Target, a DUF5961 family protein: MSNQEQTYLVRRSGERAGRLVQAQSIEEAAVAWLEVADAEDGELSVIVRPCDGHDEHCLVIDLGTGETRQC

Starting antibody Fv: VH: EVQLEESGGGLVTPGGSLRLSCAASGYTISKSYMSWVRQTPEKRLEWVAFIRWDGSSTSYPDTVKGRFTISRDDAKNTLYLQMSSLQSEDTAMYYCTRIGKITKQYWGRGTTLTVSS VL: QAVVTQESALTTSPGETVTLTCRSSTGAITKLTFPNWVQEKPDHLFTGLIGAIFKRMAGVPVRFSGSLIGGKAALTITGAQTEDEAIYFCALTYSGIWVFGGGTKLTVL

Computed backbone of the complex, before any changes:
Amino acid sequence: MSNQEQTYLVRRSGERAGRLVQAQSIEEAAVAWLEVADAEDGELSVIVRPCDGHDEHCLVIDLGTGETRQC
Amino acid sequence: EVQLEESGGGLVTPGGSLRLSCAASGYTISKSYMSWVRQTPEKRLEWVAFIRWDGSSTSYPDTVKGRFTISRDDAKNTLYLQMSSLQSEDTAMYYCTRIGKITKQYWGRGTTLTVSS
Amino acid sequence: QAVVTQESALTTSPGETVTLTCRSSTGAITKLTFPNWVQEKPDHLFTGLIGAIFKRMAGVPVRFSGSLIGGKAALTITGAQTEDEAIYFCALTYSGIWVFGGGTKLTVL
């Protein structure tokens, strides 16, 4: 059974350039973005927006635990 | 080249205390998530301690909470595990590790703790 | 507390494709649990294979890949080699708590 995936634009806070990721939720998109990031430790703040939508979501990713929280 | 080297293991009697050390080279443990993981004689892996990258929090499973304390000395690039009230089920090979990282995961070679009367 | 379950043993042959699985008692596994795969070879040699979000660790052969299949985390070895005979553990995190599976002993005959 396939889950519905959507395309999200994810960018690091403070940067204009982002990347497209496929994910099933905003939280998954933020974590999936790490796939292309060369992040080591600490926390990262990212902006996630559905490609077809208007609403930007600011999330902080804890790189050691994978937990996300709103900025 | 990253190396994690554990030391301080040995034989202790039940109720005893022991401090494990993990010296890191080629890798700076400040601002890192670090863990202690043990492998029991039955070959099970058990996470036993976690310290957050900024040092703001530590986590332990219920089996060791209150008895084990993880800490680090960033100036010495060294991770510690202080263990007290040791019991026979704490007998294991203890590893200093960094897990949960995307492209980098490091394991030491381990140090043996035996808790026996 | 979550219980993470793996096959206790699997047997394959050189050149075959084999898939090891990892299941959580709390439900379907997602990327949010940061599934990790670790290989143990004789004399307690632990090597990370697949990191969070199914990234292959540096130096790990391309025949190893990670994925989600049917709510389980999966480690696939495409074209198994005799040196792949080892014990494979998966690990999941829940709010900073790491839980390991019981390990799968892979035999390559």

The site combines a helix, where Val31 and Leu34 lie among glutamates, with an acidic stretch around Asp41 and Glu43 and a turn from Leu63 to Gly66, flanked by Asp62 and Glu67. Broadly, VL faces the helix, VH faces the acidic stretch, and both reach the turn.

Antibody residues are labelled VH or VL, and unlabelled residues belong to the target. Numbering is sequential along each chain. All structures and changes in binding described here are computed, not measured. Each mutant is built on the template, the best design so far, and compared with it.

## Mutant 1

VH Y33K lowers predicted affinity. In the template, this CDR-H1 tyrosine lies against Gly42, Asp62, Leu63 and Gly64, and hydrogen bonds to Asp62 and the Gly42 backbone. The mutant cannot be placed reliably, so its contacts are unknown. Lysine complements the local charge, but probably cannot replace a ring that both covers backbone and positions a hydroxyl.

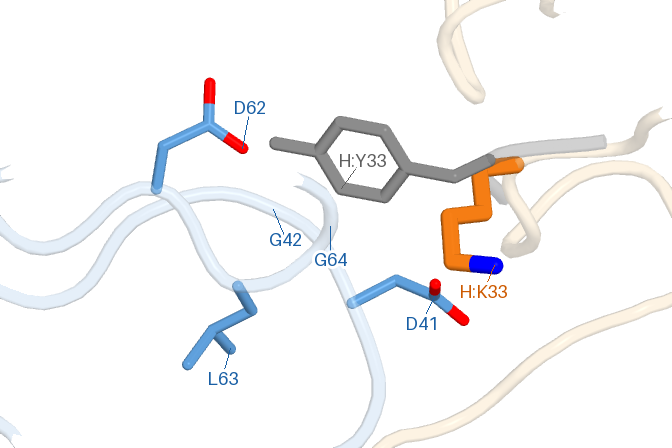
VH Y33K laid onto the template's pose, with the old side chain gray, the new one orange, and target Asp41, Gly42 and Asp62 to Gly64 blue. The close-ups each come from a single predicted structure, whose polar contacts are dashed; some don't hold up in repeat predictions, and the text doesn't count them.

## Mutant 2

VH K31R/Y33S/F50W with VL G96N scores below the template. Serine removes the VH Tyr33 ring, and tryptophan enlarges VH Phe50, which rests on Thr65. The other two positions only graze the target in the template. Loss of the tyrosine is a plausible cause, but the binding mode is uncertain and the four effects cannot be separated.

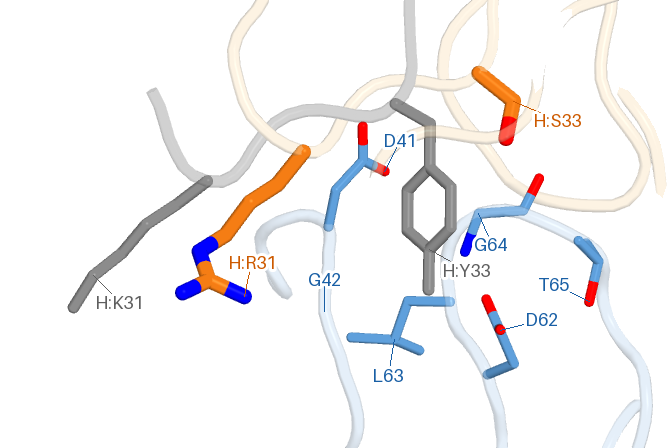
VH Y33S and K31R, with target Asp41, Gly42 and Asp62 to Thr65.

## Mutant 3

With VH R52S and VL I53D, predicted affinity decreases. VH Arg52 in CDR-H2 forms salt bridges with Glu43 and Asp62, which serine cannot make. VL Ile53 in CDR-L2 sits against Leu34 and Glu35, where aspartate would meet a hydrophobic side chain and a like charge. Either change could be costly, though no dependable model of this complex emerges.

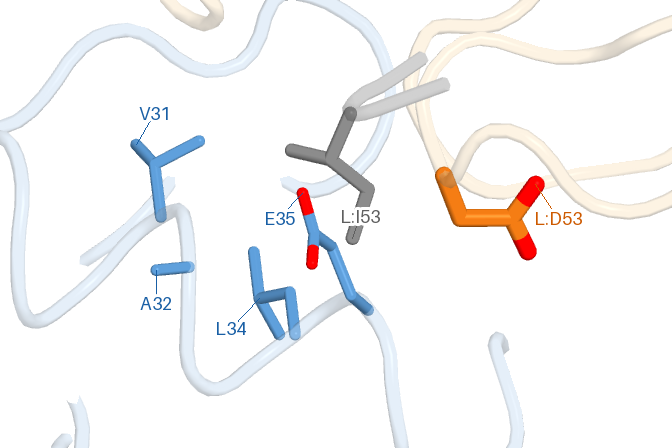
VL I53D, with target Val31, Ala32, Leu34 and Glu35.

## Mutant 4

Combining VH Y33V with VL F34V/S95N/G96D is predicted to be damaging. Two rings are removed: VH Tyr33 and VL Phe34, which covers Val31, Thr65 and Gly66. In CDR-L3, the serine that hydrogen bonds to Glu67 is replaced, and an aspartate is added next to it. Lost packing and repulsion are both possible, but the mutant's position on the target is unresolved.

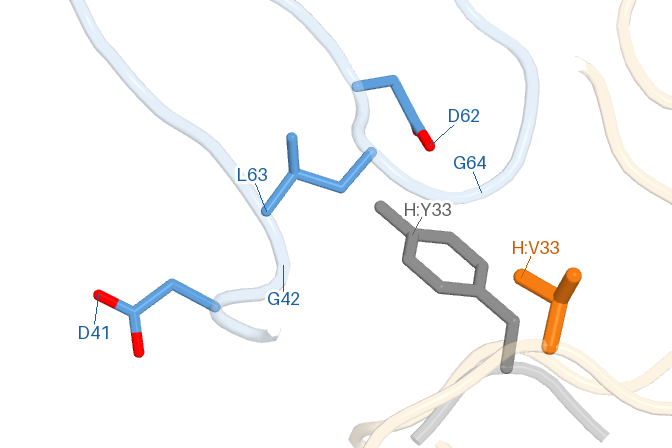
VH Y33V, with target Asp41, Gly42 and Asp62 to Gly64.

## Mutant 5

VH K101L/T103S raises predicted affinity and becomes the template. In CDR-H3, VH Lys101 only brushes Ala39, Glu40 and Asp41, whereas leucine settles against the turn from Leu63 to Gly66. VH residue 103 has no persistent contact in either form. VL Phe34 gains Leu34 and loses Thr65, while CDR-L2 gives up some helix packing. The leucine's new contacts probably outweigh those losses, although it is not tested alone.

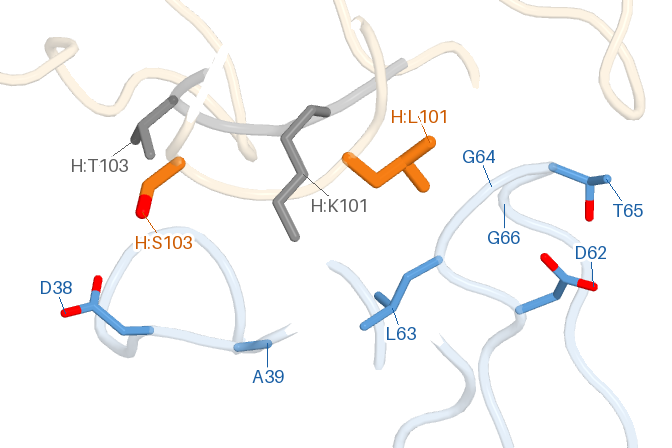
VH K101L/T103S, with target Asp38, Ala39 and Asp62 to Gly66.

## Mutant 6

VL K31R is predicted to be advantageous and is carried forward. The CDR-L1 lysine simply lies against Glu28. Arginine keeps that contact, adds a salt bridge to the same residue, reaches Ala32 and hydrogen bonds to the Gln22 backbone, though VH Leu101 loses Gly64. Since the charge is unchanged, the gain likely reflects arginine's longer reach and its several hydrogen bond donors.

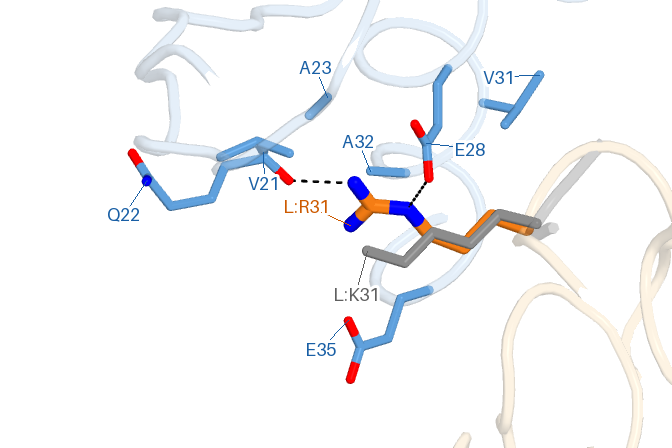
VL K31R, with target residues including Gln22, Glu28 and Ala32.

## Mutant 7

Predicted affinity is lower for VH R52P with VL S95L. Proline has no lasting contact with the target, so the salt bridges to Glu43 and Asp62 disappear. VL residue 95 remains at the fringe of Glu67. The missing bridges are the likelier explanation, and proline may also constrain the CDR-H2 backbone.

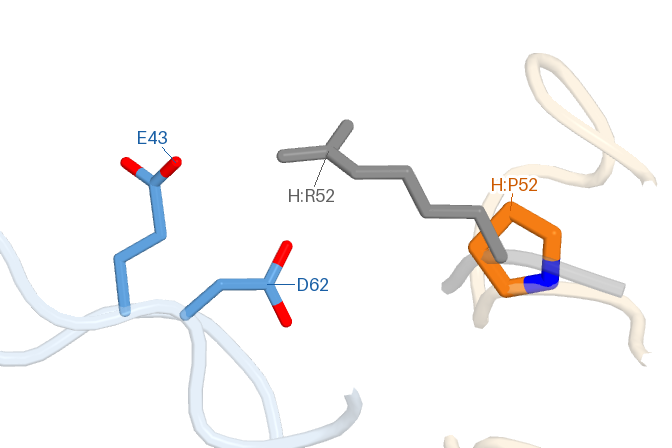
VH R52P, with target Glu43 and Asp62.

## Mutant 8

When VH W53Y is paired with VL R31Y, the modelled interaction gets weaker. Either ring at VH position 53 covers Gly42. Tyrosine at VL position 31, however, only skims Glu28, giving up the salt bridge, the Ala32 contact and the Gln22 hydrogen bond. VH Ile102 also loses Ala39. This suggests that bulk alone cannot stand in for arginine beside the helix.

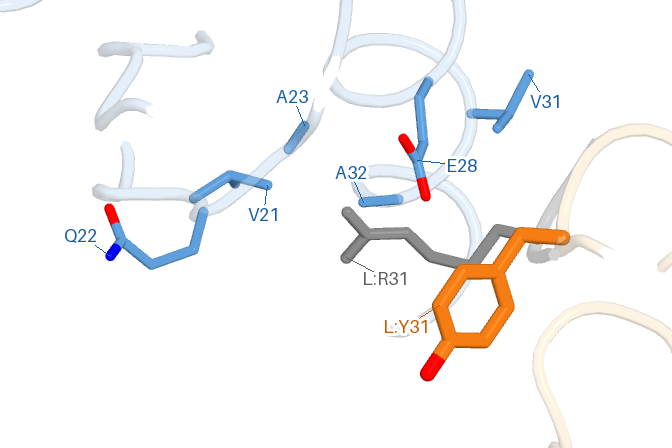
VL R31Y, with target residues including Gln22, Glu28 and Ala32.

## Mutant 9

VH Y33D decreases predicted affinity. Of the tyrosine's broad footprint, aspartate keeps only Gly64, where it makes a backbone hydrogen bond. It also brings a negative charge close to Asp62, the tyrosine's hydrogen bond partner, and VL Arg31 loses its bond to Gln22. Since lysine also fares poorly here, the position appears to favor a neutral ring and hydroxyl over either charge.

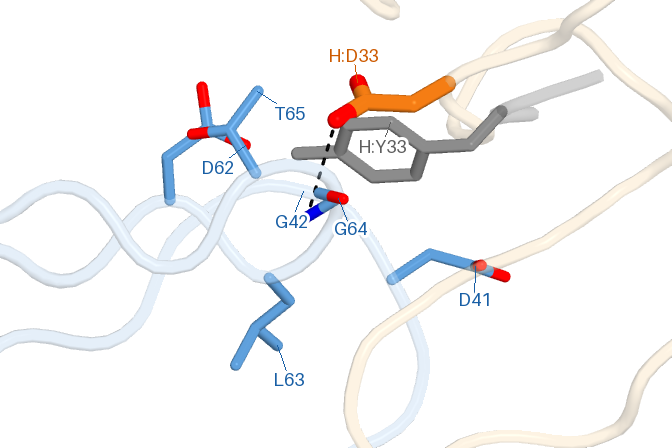
VH Y33D, with target Asp41, Gly42 and Asp62 to Thr65.

## Mutant 10

VH G100L with VL F54S scores above the template and replaces it. The leucine extends glycine's faint contact with Leu63 to Gly64 and to Glu40 through Gly42, and the serine just reaches Glu35. Such light contacts hardly explain the result.

The benefit may be indirect: VH Ser32 now meets Asp41, VH Ser103 hydrogen bonds to the Glu40 backbone, and VL Ala52 meets Leu34. In exchange, VH Ile102 loses Ala39, VL Leu32 loses Val31, and VL Ile53 loosens from Glu35.

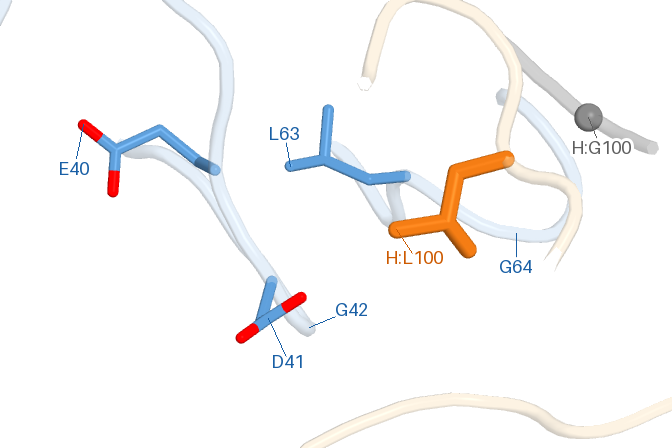
VH G100L, with target Glu40 to Gly42, Leu63 and Gly64.

## Mutant 11

For VH Y27A/F50V with VL K55R/G96T, predicted affinity is far lower. Alanine removes the hydrogen bond from VH Tyr27 to Asp41, and valine loses the hold of VH Phe50 on Gly64 and Thr65. VH Ser32 also loses its packing against Asp41. VL Arg55 trades Glu35 packing for a bond to the Leu34 backbone, while VL Thr96 stays peripheral. A few contacts form elsewhere, but removing two rings probably costs more than they return.

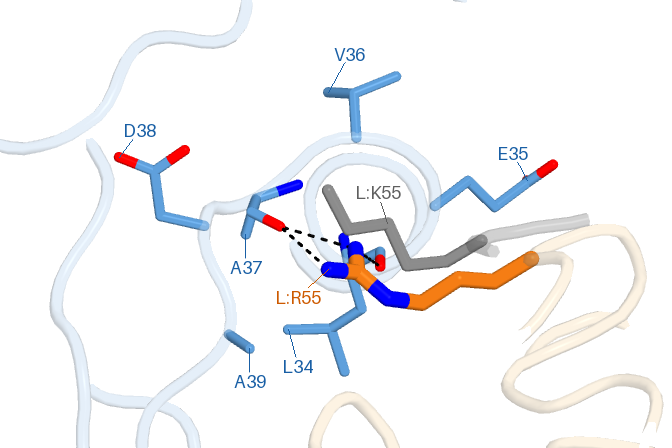
VL K55R, with target Leu34 to Ala39.

## Mutant 12

VH S32T is predicted to be damaging. The CDR-H1 serine fits against Asp41 and hydrogen bonds to it, whereas threonine makes only glancing contact. The hydroxyl is still present, so the added methyl group may crowd or turn it. New polar contacts elsewhere, including a salt bridge from VL Lys55 to Asp38, do not compensate.

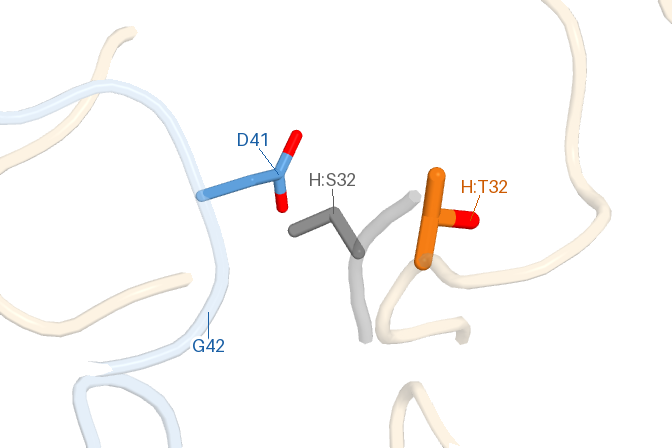
VH S32T, with target Asp41 and Gly42.

## Mutant 13

VL F34Y leaves predicted affinity about the same and is not adopted. The ring keeps its contacts with Val31, Leu34 and Gly66, and the tyrosine adds a hydrogen bond to the Gly66 backbone. Further bonds link VL Ser54 to Glu35 and VL Gly96 to Thr65. New hydrogen bonds need not bring a net gain, perhaps because they replace bonds to water.

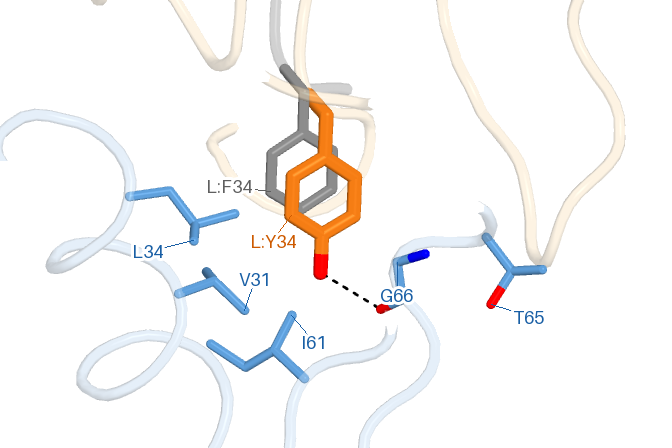
VL F34Y, with target residues including Val31, Leu34 and Gly66.

## Mutant 14

VH L101Y/K104L with VL G96Y/W98V weakens the modelled interaction. VH Tyr101 retains the leucine's contacts with Leu63, meets Leu34 and hydrogen bonds to the backbone from Ala37 to Ala39. VL Tyr96 lies against Thr65 and Glu67, and the other two new residues have no stable contact. However, the salt bridges from VH Arg52 to Asp62 and from VH Arg98 to Asp41 are lost. The larger side chains may shift the interface at the expense of more valuable charge pairs.

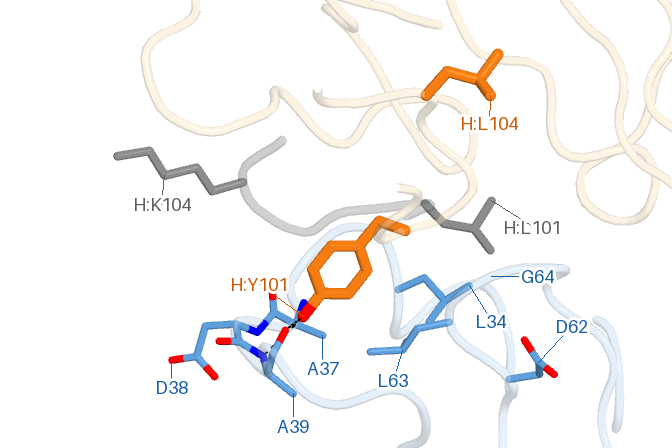
VH L101Y/K104L, with target Leu34, Ala37 to Ala39 and Asp62 to Gly64.

## Mutant 15

With VH S57K and VL T33D/F34Y/I53T, predicted affinity increases, and all four mutations are kept. VH Ser57 has no regular partner on the target, but lysine reaches from CDR-H2 to form a salt bridge with Glu67. VL Tyr34 again bonds to the Gly66 backbone, VL residue 33 stays off the interface, and VL residue 53 still only grazes Glu35. VH Tyr33, VH Leu100 and VH Leu101 each gain a contact.

Because VL F34Y alone is neutral, the salt bridge is the most plausible source of the gain, though it is not isolated.

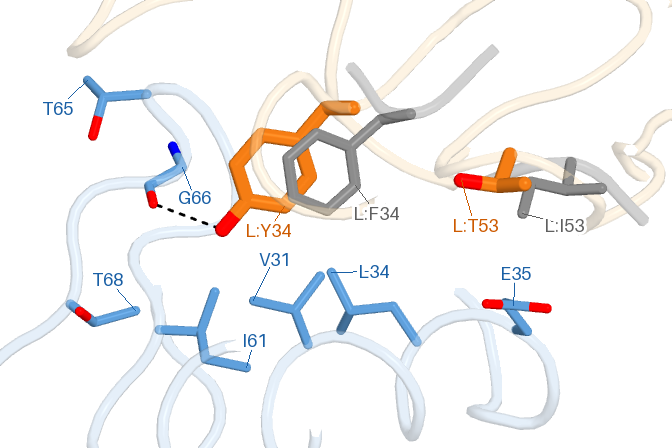
VL F34Y/I53T, with target residues including Val31, Leu34, Glu35 and Gly66.

## Mutant 16

VH I102W sharply decreases predicted affinity. The CDR-H3 isoleucine fits against Leu34 and Ala39, while tryptophan contacts Leu34 and Leu63. Its neighbors suffer: VH Leu100 loses Asp41, VH Leu101 loses Gly66, and VH Ser103 loses its bond to the Glu40 backbone. The indole seems too large to fit without disturbing the loop, and a new salt bridge from VL Lys55 to Asp38 does not offset the losses.

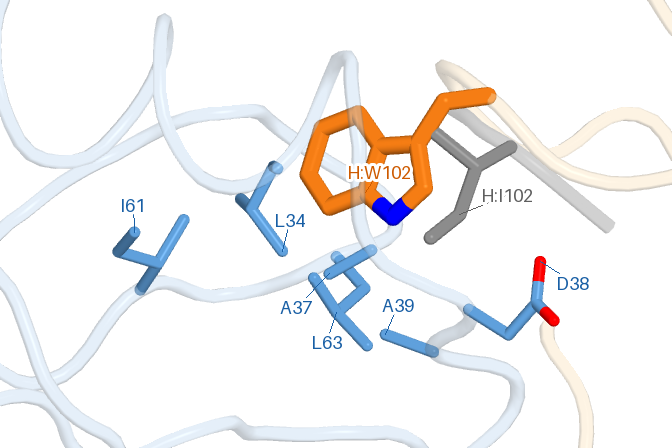
VH I102W, with target residues including Leu34, Ala39 and Leu63.

## The resulting design

The best design overall is mutant 15: VH: EVQLEESGGGLVTPGGSLRLSCAASGYTISKSYMSWVRQTPEKRLEWVAFIRWDGSKTSYPDTVKGRFTISRDDAKNTLYLQMSSLQSEDTAMYYCTRILLISKQYWGRGTTLTVSS VL: QAVVTQESALTTSPGETVTLTCRSSTGAITRLDYPNWVQEKPDHLFTGLIGATSKRMAGVPVRFSGSLIGGKAALTITGAQTEDEAIYFCALTYSGIWVFGGGTKLTVL

It carries VH S57K/G100L/K101L/T103S and VL K31R/T33D/F34Y/I53T/F54S. Its predicted affinity is far higher than that of the starting Fv, and its interface is modelled with confidence.

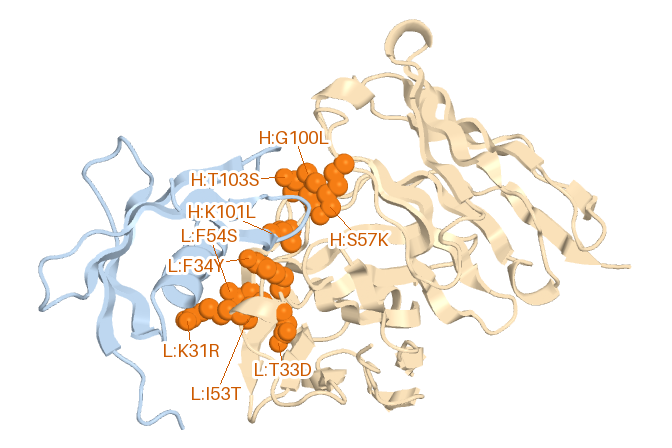
The whole final complex, with the target pale blue, the Fv pale orange and side chains that differ from the start as orange spheres.

## What the target wants

The predictions favor positive side chains that reach specific carboxylates: VH Arg52 for Glu43 and Asp62, VH Arg98 for Asp41, VL Arg31 for Glu28 and Glu35, and probably VH Lys57 for Glu67. Asp41 also takes hydrogen bonds from VH Tyr27 and the small VH Ser32.

Around the turn, they favor aromatic rings: tyrosine at VH 33, phenylalanine at VH 50, and either at VL 34. CDR-H3 does best with aliphatic side chains of moderate size, with VH Leu101 against Leu63 and Gly66, and VH Ile102 against Leu34 and Ala39.

The predictions argue against either charge at VH 33, against removing the paired arginines or shrinking the contacting rings, and against added bulk at VH 32 or VH 102. Extra contacts appear most useful when they leave the existing salt bridges and the fit of CDR-H3 intact.